A phenylalanine on a loop between helices stands out at this site on the Tox-MPTase4 domain-containing protein from Flavobacteriales, where hydrophobic side chains lie beside a histidine and several acidic residues. The binder was a 117-residue nanobody, numbered here sequentially along its chain rather than by an antibody scheme. Every structure and binding effect described was predicted by computation, not measured.

Target sequence: MDQFKSFGELILFMKTSKTPKVGMFHAGTQQMILNKNCTEIVAFHELCHLKHFEEVGEIAYQGFSRLDKEMYVWKQILSNRGKWTKAELKDSLDYINRIRTEEYGLKPLIIK

Starting nanobody, the initial parent sequence: QVQLQESGGGLVQAGGSLRLSCAASGSISGLLAMGWYRQAPGKQRELVAVITKEMTYYADSVKGRFTISRDNAKNTVYLQMDSLRPEDTAVYYCNARKRSGGTTDYWGQGTQVTVSS

Predicted starting complex, target first:
């Protein structure tokens, strides 16, 4: 059984019969929770939050907006675009654009 | 192992500008981030701005007024502070965050910024 990279954290398996494709990174406790059936891009998303936290540290990370944190992840997904299907990239783009437009009143991003 | 030399603090009237500098030297390979933090008397140290290889970040209280930048050839980061307000008065600390096994933070000695009304 492969482990995800730990940042002083516990990785939990979810026991539900339904498989949500959502992960979670909690900066305050430095914990990452993944559904055991999560897709690779979902796991990558949460590992990017951990990587971001490691790069900038707790004081800085806690001062960042949700948009700052999610834009970091989007940039990592885009810089690794060869790993993802068109559908996966579309889903990731839709996710960041929902945050940008609905929470921050910003223009949506486009992929050329 | 990382030495941080801060400069550029001082006394300025509200609405004025200052530019802080922080030069990094020593064992500077593996730097992940550099940034500015500040601490006013009786308060906790707080984020002002951080710069990484890929992005810059600002505290909400300084967005639009402060700009962080980096000169990689000099291993120096700058904080341009415009439209200064009395509430910006604090000791400003440079930070460098380095990966060397784990992650380690290095801090400068601090430089005082005082904004008079």
């Amino acid at each position: 059984m492969d482990q995800f990279k730990s940042f002083g954290e516990l990785i939990l398996f979810m026991k539900t019969s339904k498989t949500p494709k959502v992960g979670m990174f909690h900066a305050g406790t430095q914990q990452m929770i993944l559904n055991k059936n999560c897709t690779e891009i979902v796991a990558f998303h949460e590992l990017c939050h951990l990587k971001h936290f490691e790069e900038v540290g707790e004081i800085a990370y806690q001062g960042f907006s949700r948009l700052d944190k999610e834009m970091y992840v989007w940039k990592q997904i885009l810089s690794n675009r060869g790993k993802w299907t068109k559908a996966e990239l579309k889903d990731s783009l839709d996710y960041i654009n929902r945050i940008r437009t609905e929470e921050y009143g910003l223009k949506p991003l486009i992929i050329k | 192992q990382v030495q941080l030399q801060e400069s550029g603090g001082g006394l300025v009237q509200a609405g004025g500008s200052l530019r802080l500098s922080c030069a990094a030297s020593g064992s500077i390979s593996g730097l992940l981030a550099m940034g500015w933090y500040r601490q006013a008397p009786g308060k906790q140290r707080e984020l002002v701005a951080v710069i990484t290889k890929e992005m810059t970040y600002y505290a909400d209280s300084v967005k639009g007024r402060f700009t962080i930048s980096r000169d990689n050839a000099k291993n120096t980061v700058y904080l341009q502070m415009d439209s200064l307000r009395p509430e910006d008065t604090a000791v400003y600390y440079c930070n460098a965050r380095k990966r060397s096994g784990g992650t380690t933070d290095y801090w400068g000695q601090g430089t005082q910024v005082t904004v008079s009304s």

## Variant 1

Changing Arg97 to Leu in the binder's CDR3 was expected to hurt greatly. The arginine had hydrogen-bonded to the backbone of target Glu54 and lain against target Val56 and Gly57. Leucine is shorter and has no side-chain hydrogen-bond donor, which may explain why no reliable complex emerged.

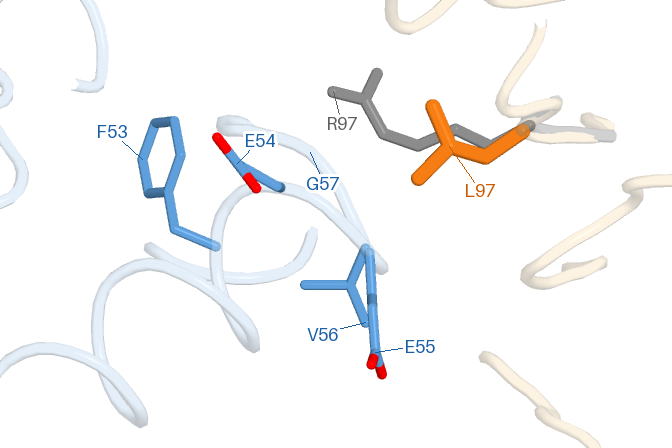
Arg97 to Leu overlaid on the parent pose near target Phe53 to Gly57, with the old side chain gray, the new one orange and target residues blue. These views use one predicted model apiece and draw its polar contacts as dashes; a bond that most other predictions lack is treated as absent in the text.

## Variant 2

Val50 to Gln in CDR2, together with Arg97 to Leu, ranked far worse than the parent sequence. Val50 had only grazed target Val56 and Ala60. The binding mode became uncertain, as with Leu97 alone, so the glutamine brought no evident rescue.

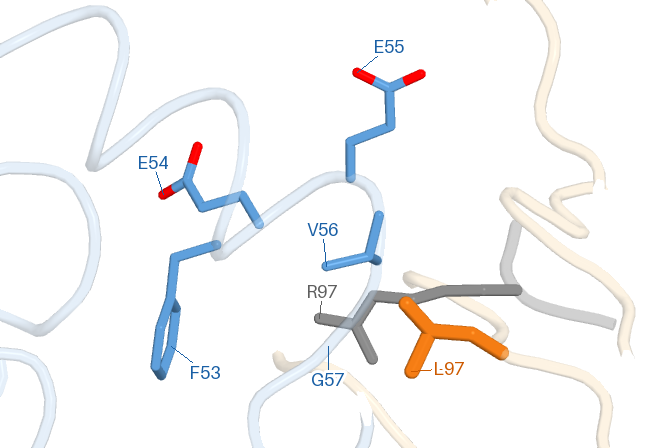
Arg97 to Leu beside target Phe53 to Gly57.

## Variant 3

With Tyr57 changed to Ile in CDR2, predicted affinity was much lower. The tyrosine had hydrogen-bonded to target His52 and rested against His52, Phe64 and Asp68. Isoleucine could not be placed with confidence, suggesting that hydrophobicity was no substitute for a ring carrying a polar group.

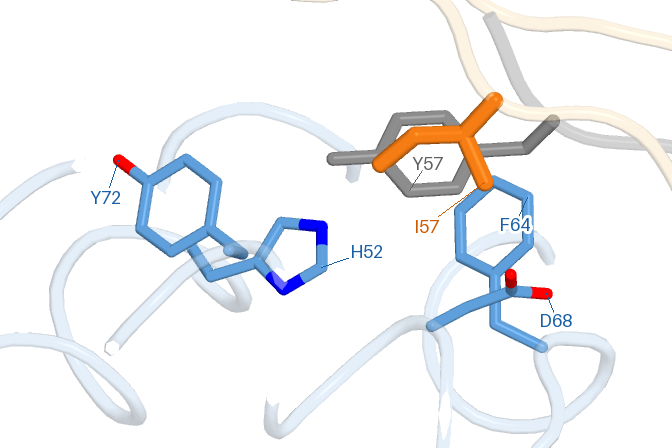
Tyr57 to Ile among target His52, Phe64, Asp68 and Tyr72.

## Variant 4

The binder carrying Tyr57 to Val and Arg97 to Thr was expected to be far weaker. Both short, branched replacements probably lacked the reach of the originals, toward target His52 and Phe64 and toward the target Glu54 backbone, respectively. The pose was unresolved, and the two effects could not be separated.

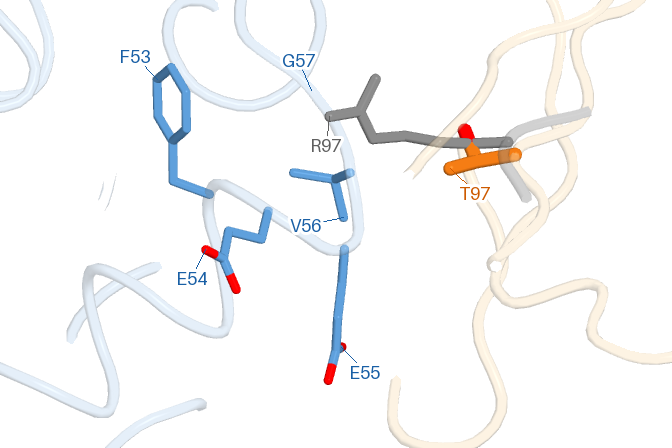
Arg97 to Thr overlaid on the parent pose near target Phe53 to Gly57.

## Variant 5

Met55 to Tyr in CDR2, together with Arg97 to Tyr, ranked better, and this variant became the parent sequence. Met55 had touched target Lys75, whereas Tyr55 hydrogen-bonded to target His52 and nestled among His52, Val56, Phe64 and Tyr72, a largely aromatic patch well suited to a ring. Tyr97 kept the arginine's backbone hydrogen bond and packing while adding contact with target Glu55.

Nearby, binder Tyr37 gained a hydrogen bond to the target Ala60 backbone, and binder Thr52 gained a hydrogen bond and packing with target Glu55. Binder Leu32 lost its packing on that glutamate, and binder Tyr57 let go of target His52. This variant alone could not apportion the gain between the two changes.

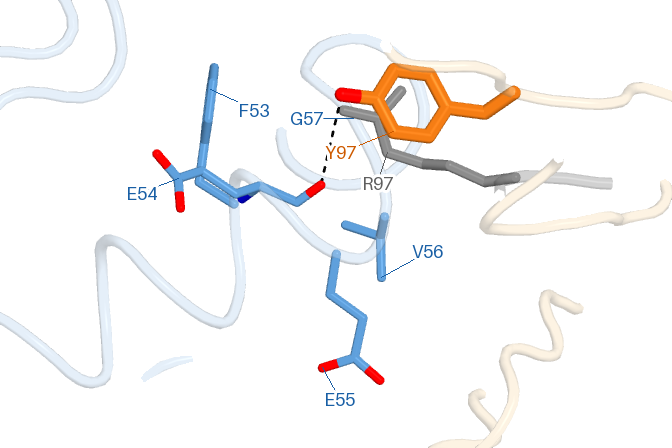
Arg97 to Tyr beside target Phe53 to Gly57.

## Variant 6

Changing the binder's Glu54 to Leu in CDR2 lowered predicted affinity. The glutamate had sat near the like charge of target Glu55, which leucine only brushed, and binder Arg99 lost its packing against target Glu54. Any relief of repulsion was apparently outweighed, perhaps because this charged edge suited a polar side chain.

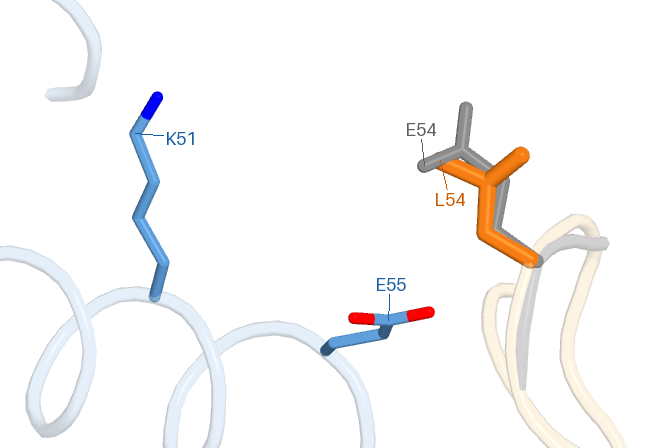
Binder Glu54 to Leu near target Lys51 and Glu55.

## Variant 7

Asp105 to Phe in CDR3 ranked far worse. The aspartate had lain against target Ile59, a plausible partner for a hydrophobic ring, yet the variant had no dependable pose. The ring may have been too bulky, or the aspartate may have helped shape CDR3.

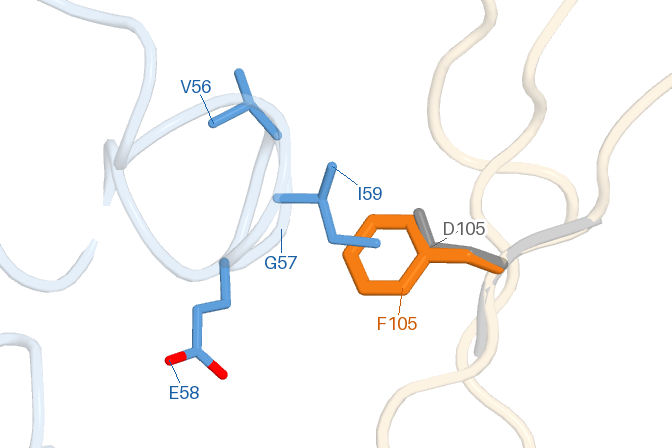
Asp105 to Phe overlaid on the parent pose near target Val56, Gly57, Glu58 and Ile59.

## Variant 8

Leu32 to Ile in CDR1 was expected to hurt substantially. Leucine had made only glancing contact with target Glu54 and Glu55. Isoleucine packed against Glu55, but the pose shifted and binder Tyr97 lost its contact with that residue. Branching closer to the backbone may have disturbed the fit.

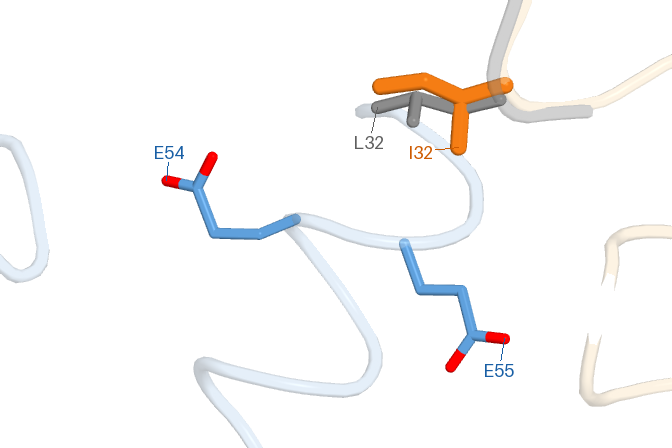
Leu32 to Ile beside target Glu54 and Glu55.

## Variant 9

Predicted affinity fell sharply when binder Tyr97 was changed to Ser. The tyrosine had covered target Glu55, Val56 and Gly57 and hydrogen-bonded to the target Glu54 backbone. Serine retained a hydroxyl but presumably lacked the reach and surface, and no convincing complex formed in the model.

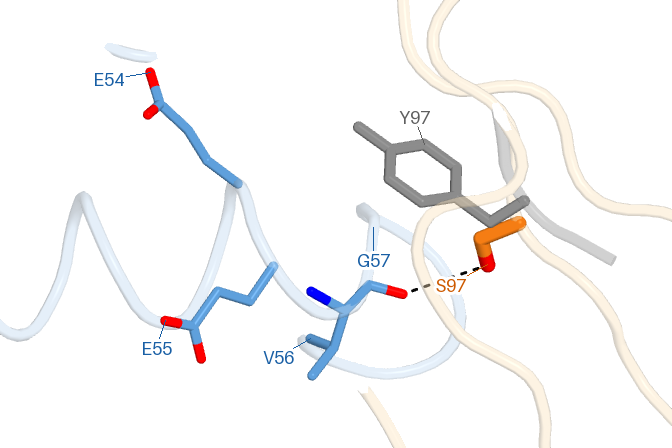
Tyr97 to Ser near target Glu54 to Gly57.

## Variant 10

Arg99 to Tyr in CDR3 gave what was expected to be a much weaker binder. Arg99 had lain against target Glu54 and formed a salt bridge with it, which neutral tyrosine cannot do. The orientation became uncertain, consistent with a need for positive charge here.

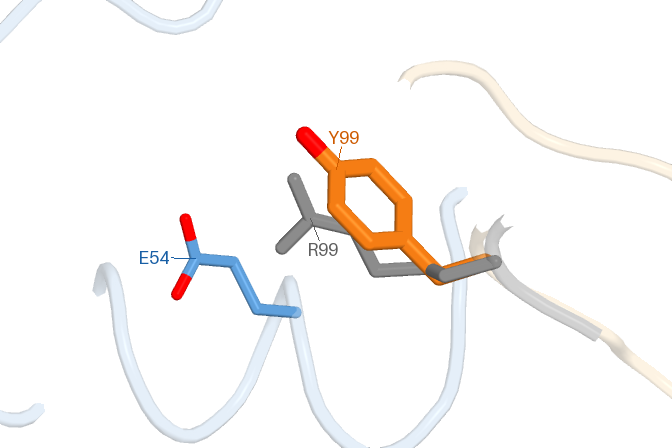
Arg99 to Tyr overlaid on the parent pose near target Glu54.

## Variant 11

Binder Tyr55 to Asn, paired with Tyr97 to Phe, ranked far worse. Asparagine gave up the ring that had lain between target His52, Val56, Phe64 and Tyr72, while phenylalanine lacked the hydroxyl available to the target Glu54 backbone. Either loss could have left the pose unsettled.

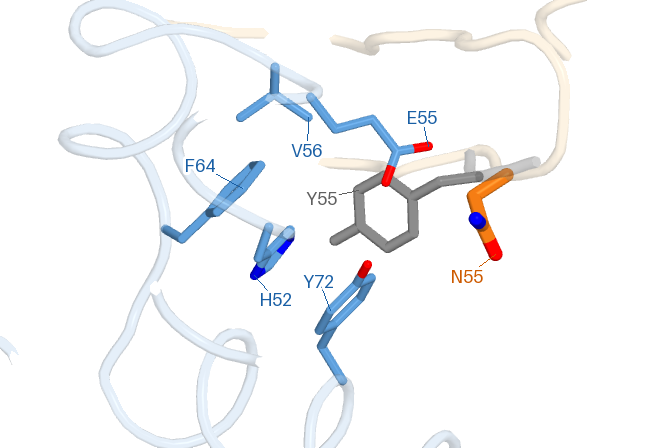
Tyr55 to Asn overlaid on the parent pose among target His52, Glu55, Val56, Phe64 and Tyr72.

## Variant 12

Thr103 to Leu in CDR3 was expected to hurt. Neither side chain touched the target consistently, so the contacts did not explain the result.

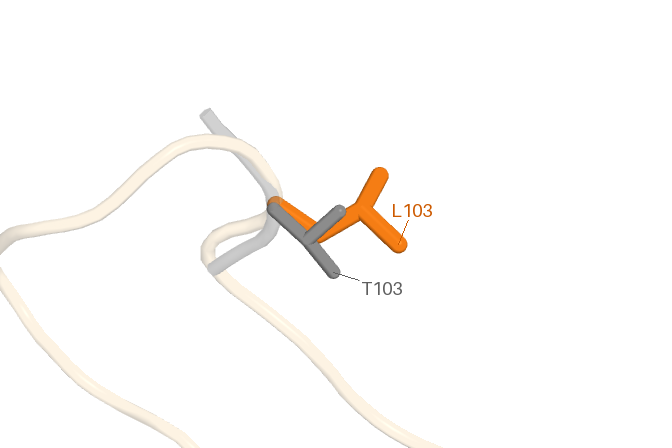
Thr103 to Leu, with no target residue close enough to be drawn.

## Variant 13

With binder Tyr57 changed to Trp, predicted affinity was higher, and the change was carried into the parent sequence. Tyr57 had by then been packing against target Phe64 and Asp68 and hydrogen-bonding to Asp68. Tryptophan preserved these interactions, although binder Leu47 lost contact with target Gly63. It gained no new partners, but its broader ring, which still offers a hydrogen-bond donor, may have covered the same surface more fully.

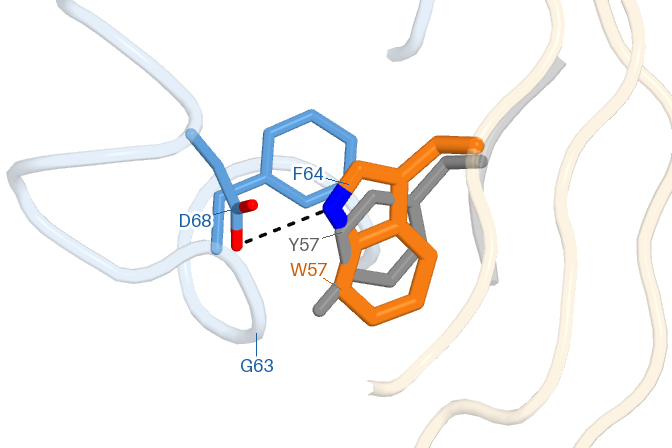
Tyr57 to Trp beside target Gly63, Phe64 and Asp68.

## Variant 14

Together, binder Tyr55 to Leu and Arg99 to Ala were expected to hurt severely. The new side chains could supply neither the hydrogen bond to target His52 nor the salt bridge to target Glu54. No credible pose remained, and the cost of each change was unknown.

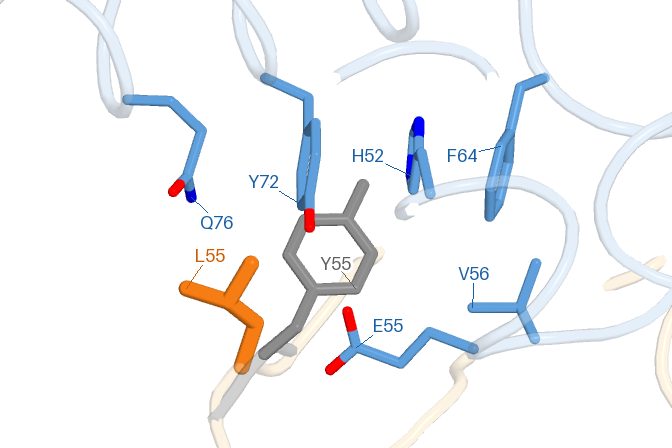
Tyr55 to Leu overlaid on the parent pose among target His52, Glu55, Val56, Phe64, Tyr72 and Gln76.

## Variant 15

The CDR2 pair Thr52 to Tyr and Tyr55 to Leu ranked far below the parent sequence. Compact Thr52 had hydrogen-bonded to and rested against target Glu55, where a large ring may not have fitted. Leu55 again removed the aromatic side chain facing target His52 and Phe64, so the ill-defined complex could not be assigned to either change.

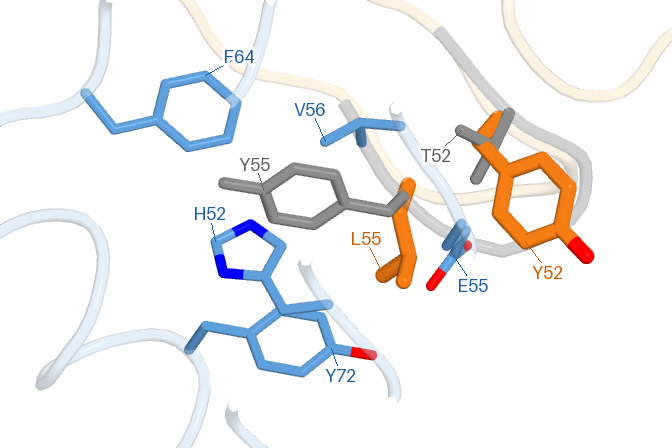
Tyr55 to Leu and Thr52 to Tyr overlaid on the parent pose near target His52, Glu55, Val56, Phe64 and Tyr72.

## Variant 16

Predicted affinity was far lower for the binder with Thr52 changed to Arg and Arg99 to Leu. Arginine at 52 might in principle have paired with target Glu55, the threonine's partner, but Leu99 removed the charge facing target Glu54. The nanobody found no well-supported position, leaving the merit of Arg52 alone undecided.

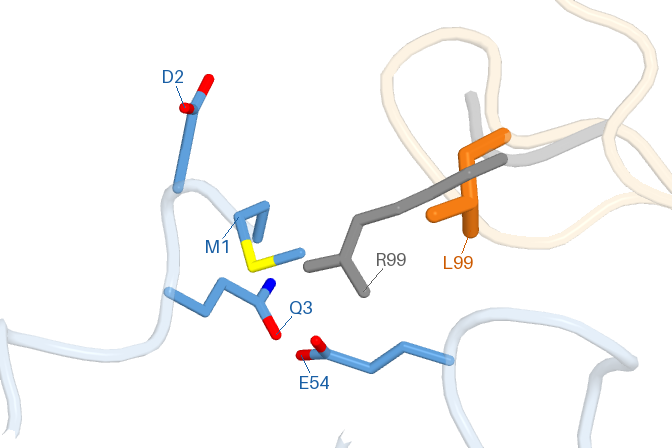
Arg99 to Leu overlaid on the parent pose near target Met1, Asp2, Gln3 and Glu54.

## Variant 17

Binder Glu54 to Gly, combined with Arg99 to Tyr, was expected to give a far weaker binder. In this parent sequence, binder Glu54 formed a salt bridge with target Lys51 despite the nearby target Glu55. The changes therefore removed two ion pairs, and the docking was unreliable. Tyr99 alone had already been very costly, so the glycine's share was unclear.

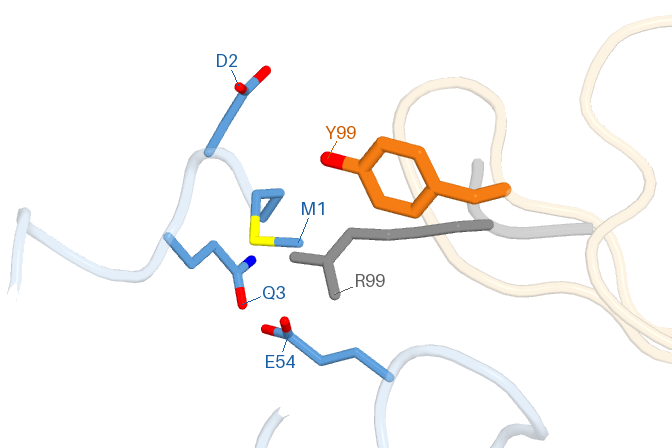
Arg99 to Tyr overlaid on the parent pose near target Met1, Asp2, Gln3 and Glu54.

## Variant 18

Changing binder Tyr97 back to Arg ranked far worse. In this parent sequence the tyrosine lay across target Glu55, Val56 and Gly57 without its earlier backbone hydrogen bond. Arginine restored that bond to target Glu54 but lost the Glu55 contact. Binder Leu32 gained packing on target Glu55, and binder Glu54 a hydrogen bond to target Gln76.

However, binder Tyr37 lost its bond to the target Ala60 backbone, and binder Leu47 and Val50 lost contact with target Phe64 and Val56, respectively. This single change supported a role for Tyr97 itself, perhaps in seating the wider interface.

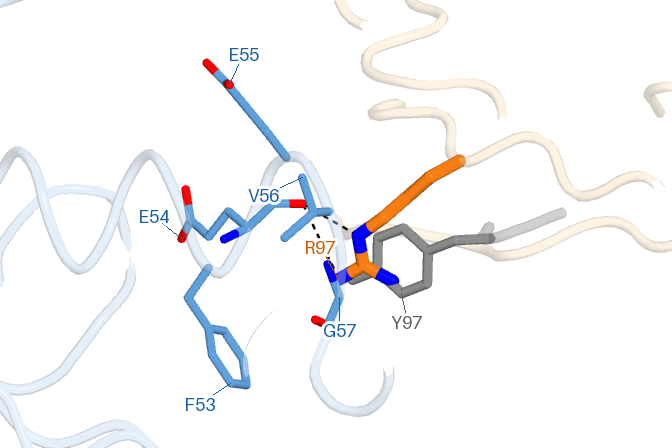
Tyr97 to Arg beside target Phe53 to Gly57.

## The resulting design

The best design overall was variant 13, which carried Met55 to Tyr, Tyr57 to Trp and Arg97 to Tyr. It ranked far better than the starting nanobody, and its interface was predicted with moderate confidence.

Final sequence: QVQLQESGGGLVQAGGSLRLSCAASGSISGLLAMGWYRQAPGKQRELVAVITKEYTWYADSVKGRFTISRDNAKNTVYLQMDSLRPEDTAVYYCNAYKRSGGTTDYWGQGTQVTVSS

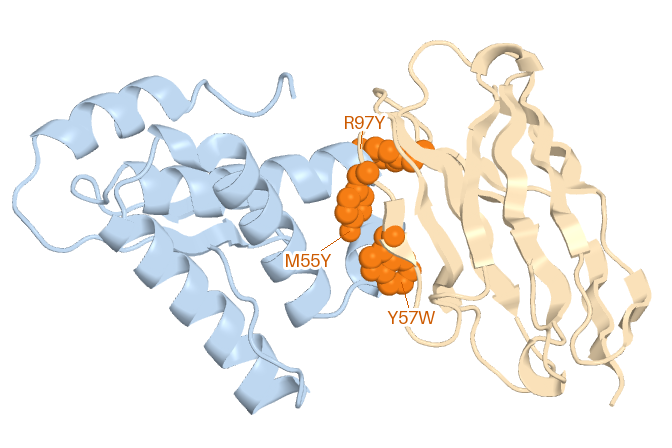
The final complex, with the target pale blue, the binder pale orange and the side chains that differ from the start shown as orange spheres.

## What the target favored

The predictions favored three binder aromatics: Tyr55 among target His52, Val56, Phe64 and Tyr72, Trp57 against target Phe64 and Asp68, and Tyr97 across target Glu55 to Gly57. The first two also made hydrogen bonds. Every variant with a non-aromatic replacement for these rings ranked far worse, although position 55 was never changed alone.

Around them, the models favored keeping positive Arg99 opposite target Glu54, acidic binder Glu54 opposite target Lys51, and small, polar Thr52 against target Glu55, the last tested only in paired changes. Binder Tyr37, Asp105 and Trp107 met target Ile59, while Leu47 covered target Ala60 and Phe64 and Val50 touched target Val56.

The predictions argued against shrinking the central rings, removing the charge at binder position 99, or adding hydrophobic side chains at binder positions 54, 103 and 105. Even Leu32 to Ile was costly, so a seemingly conservative change was best judged by its effect on the whole modelled pose.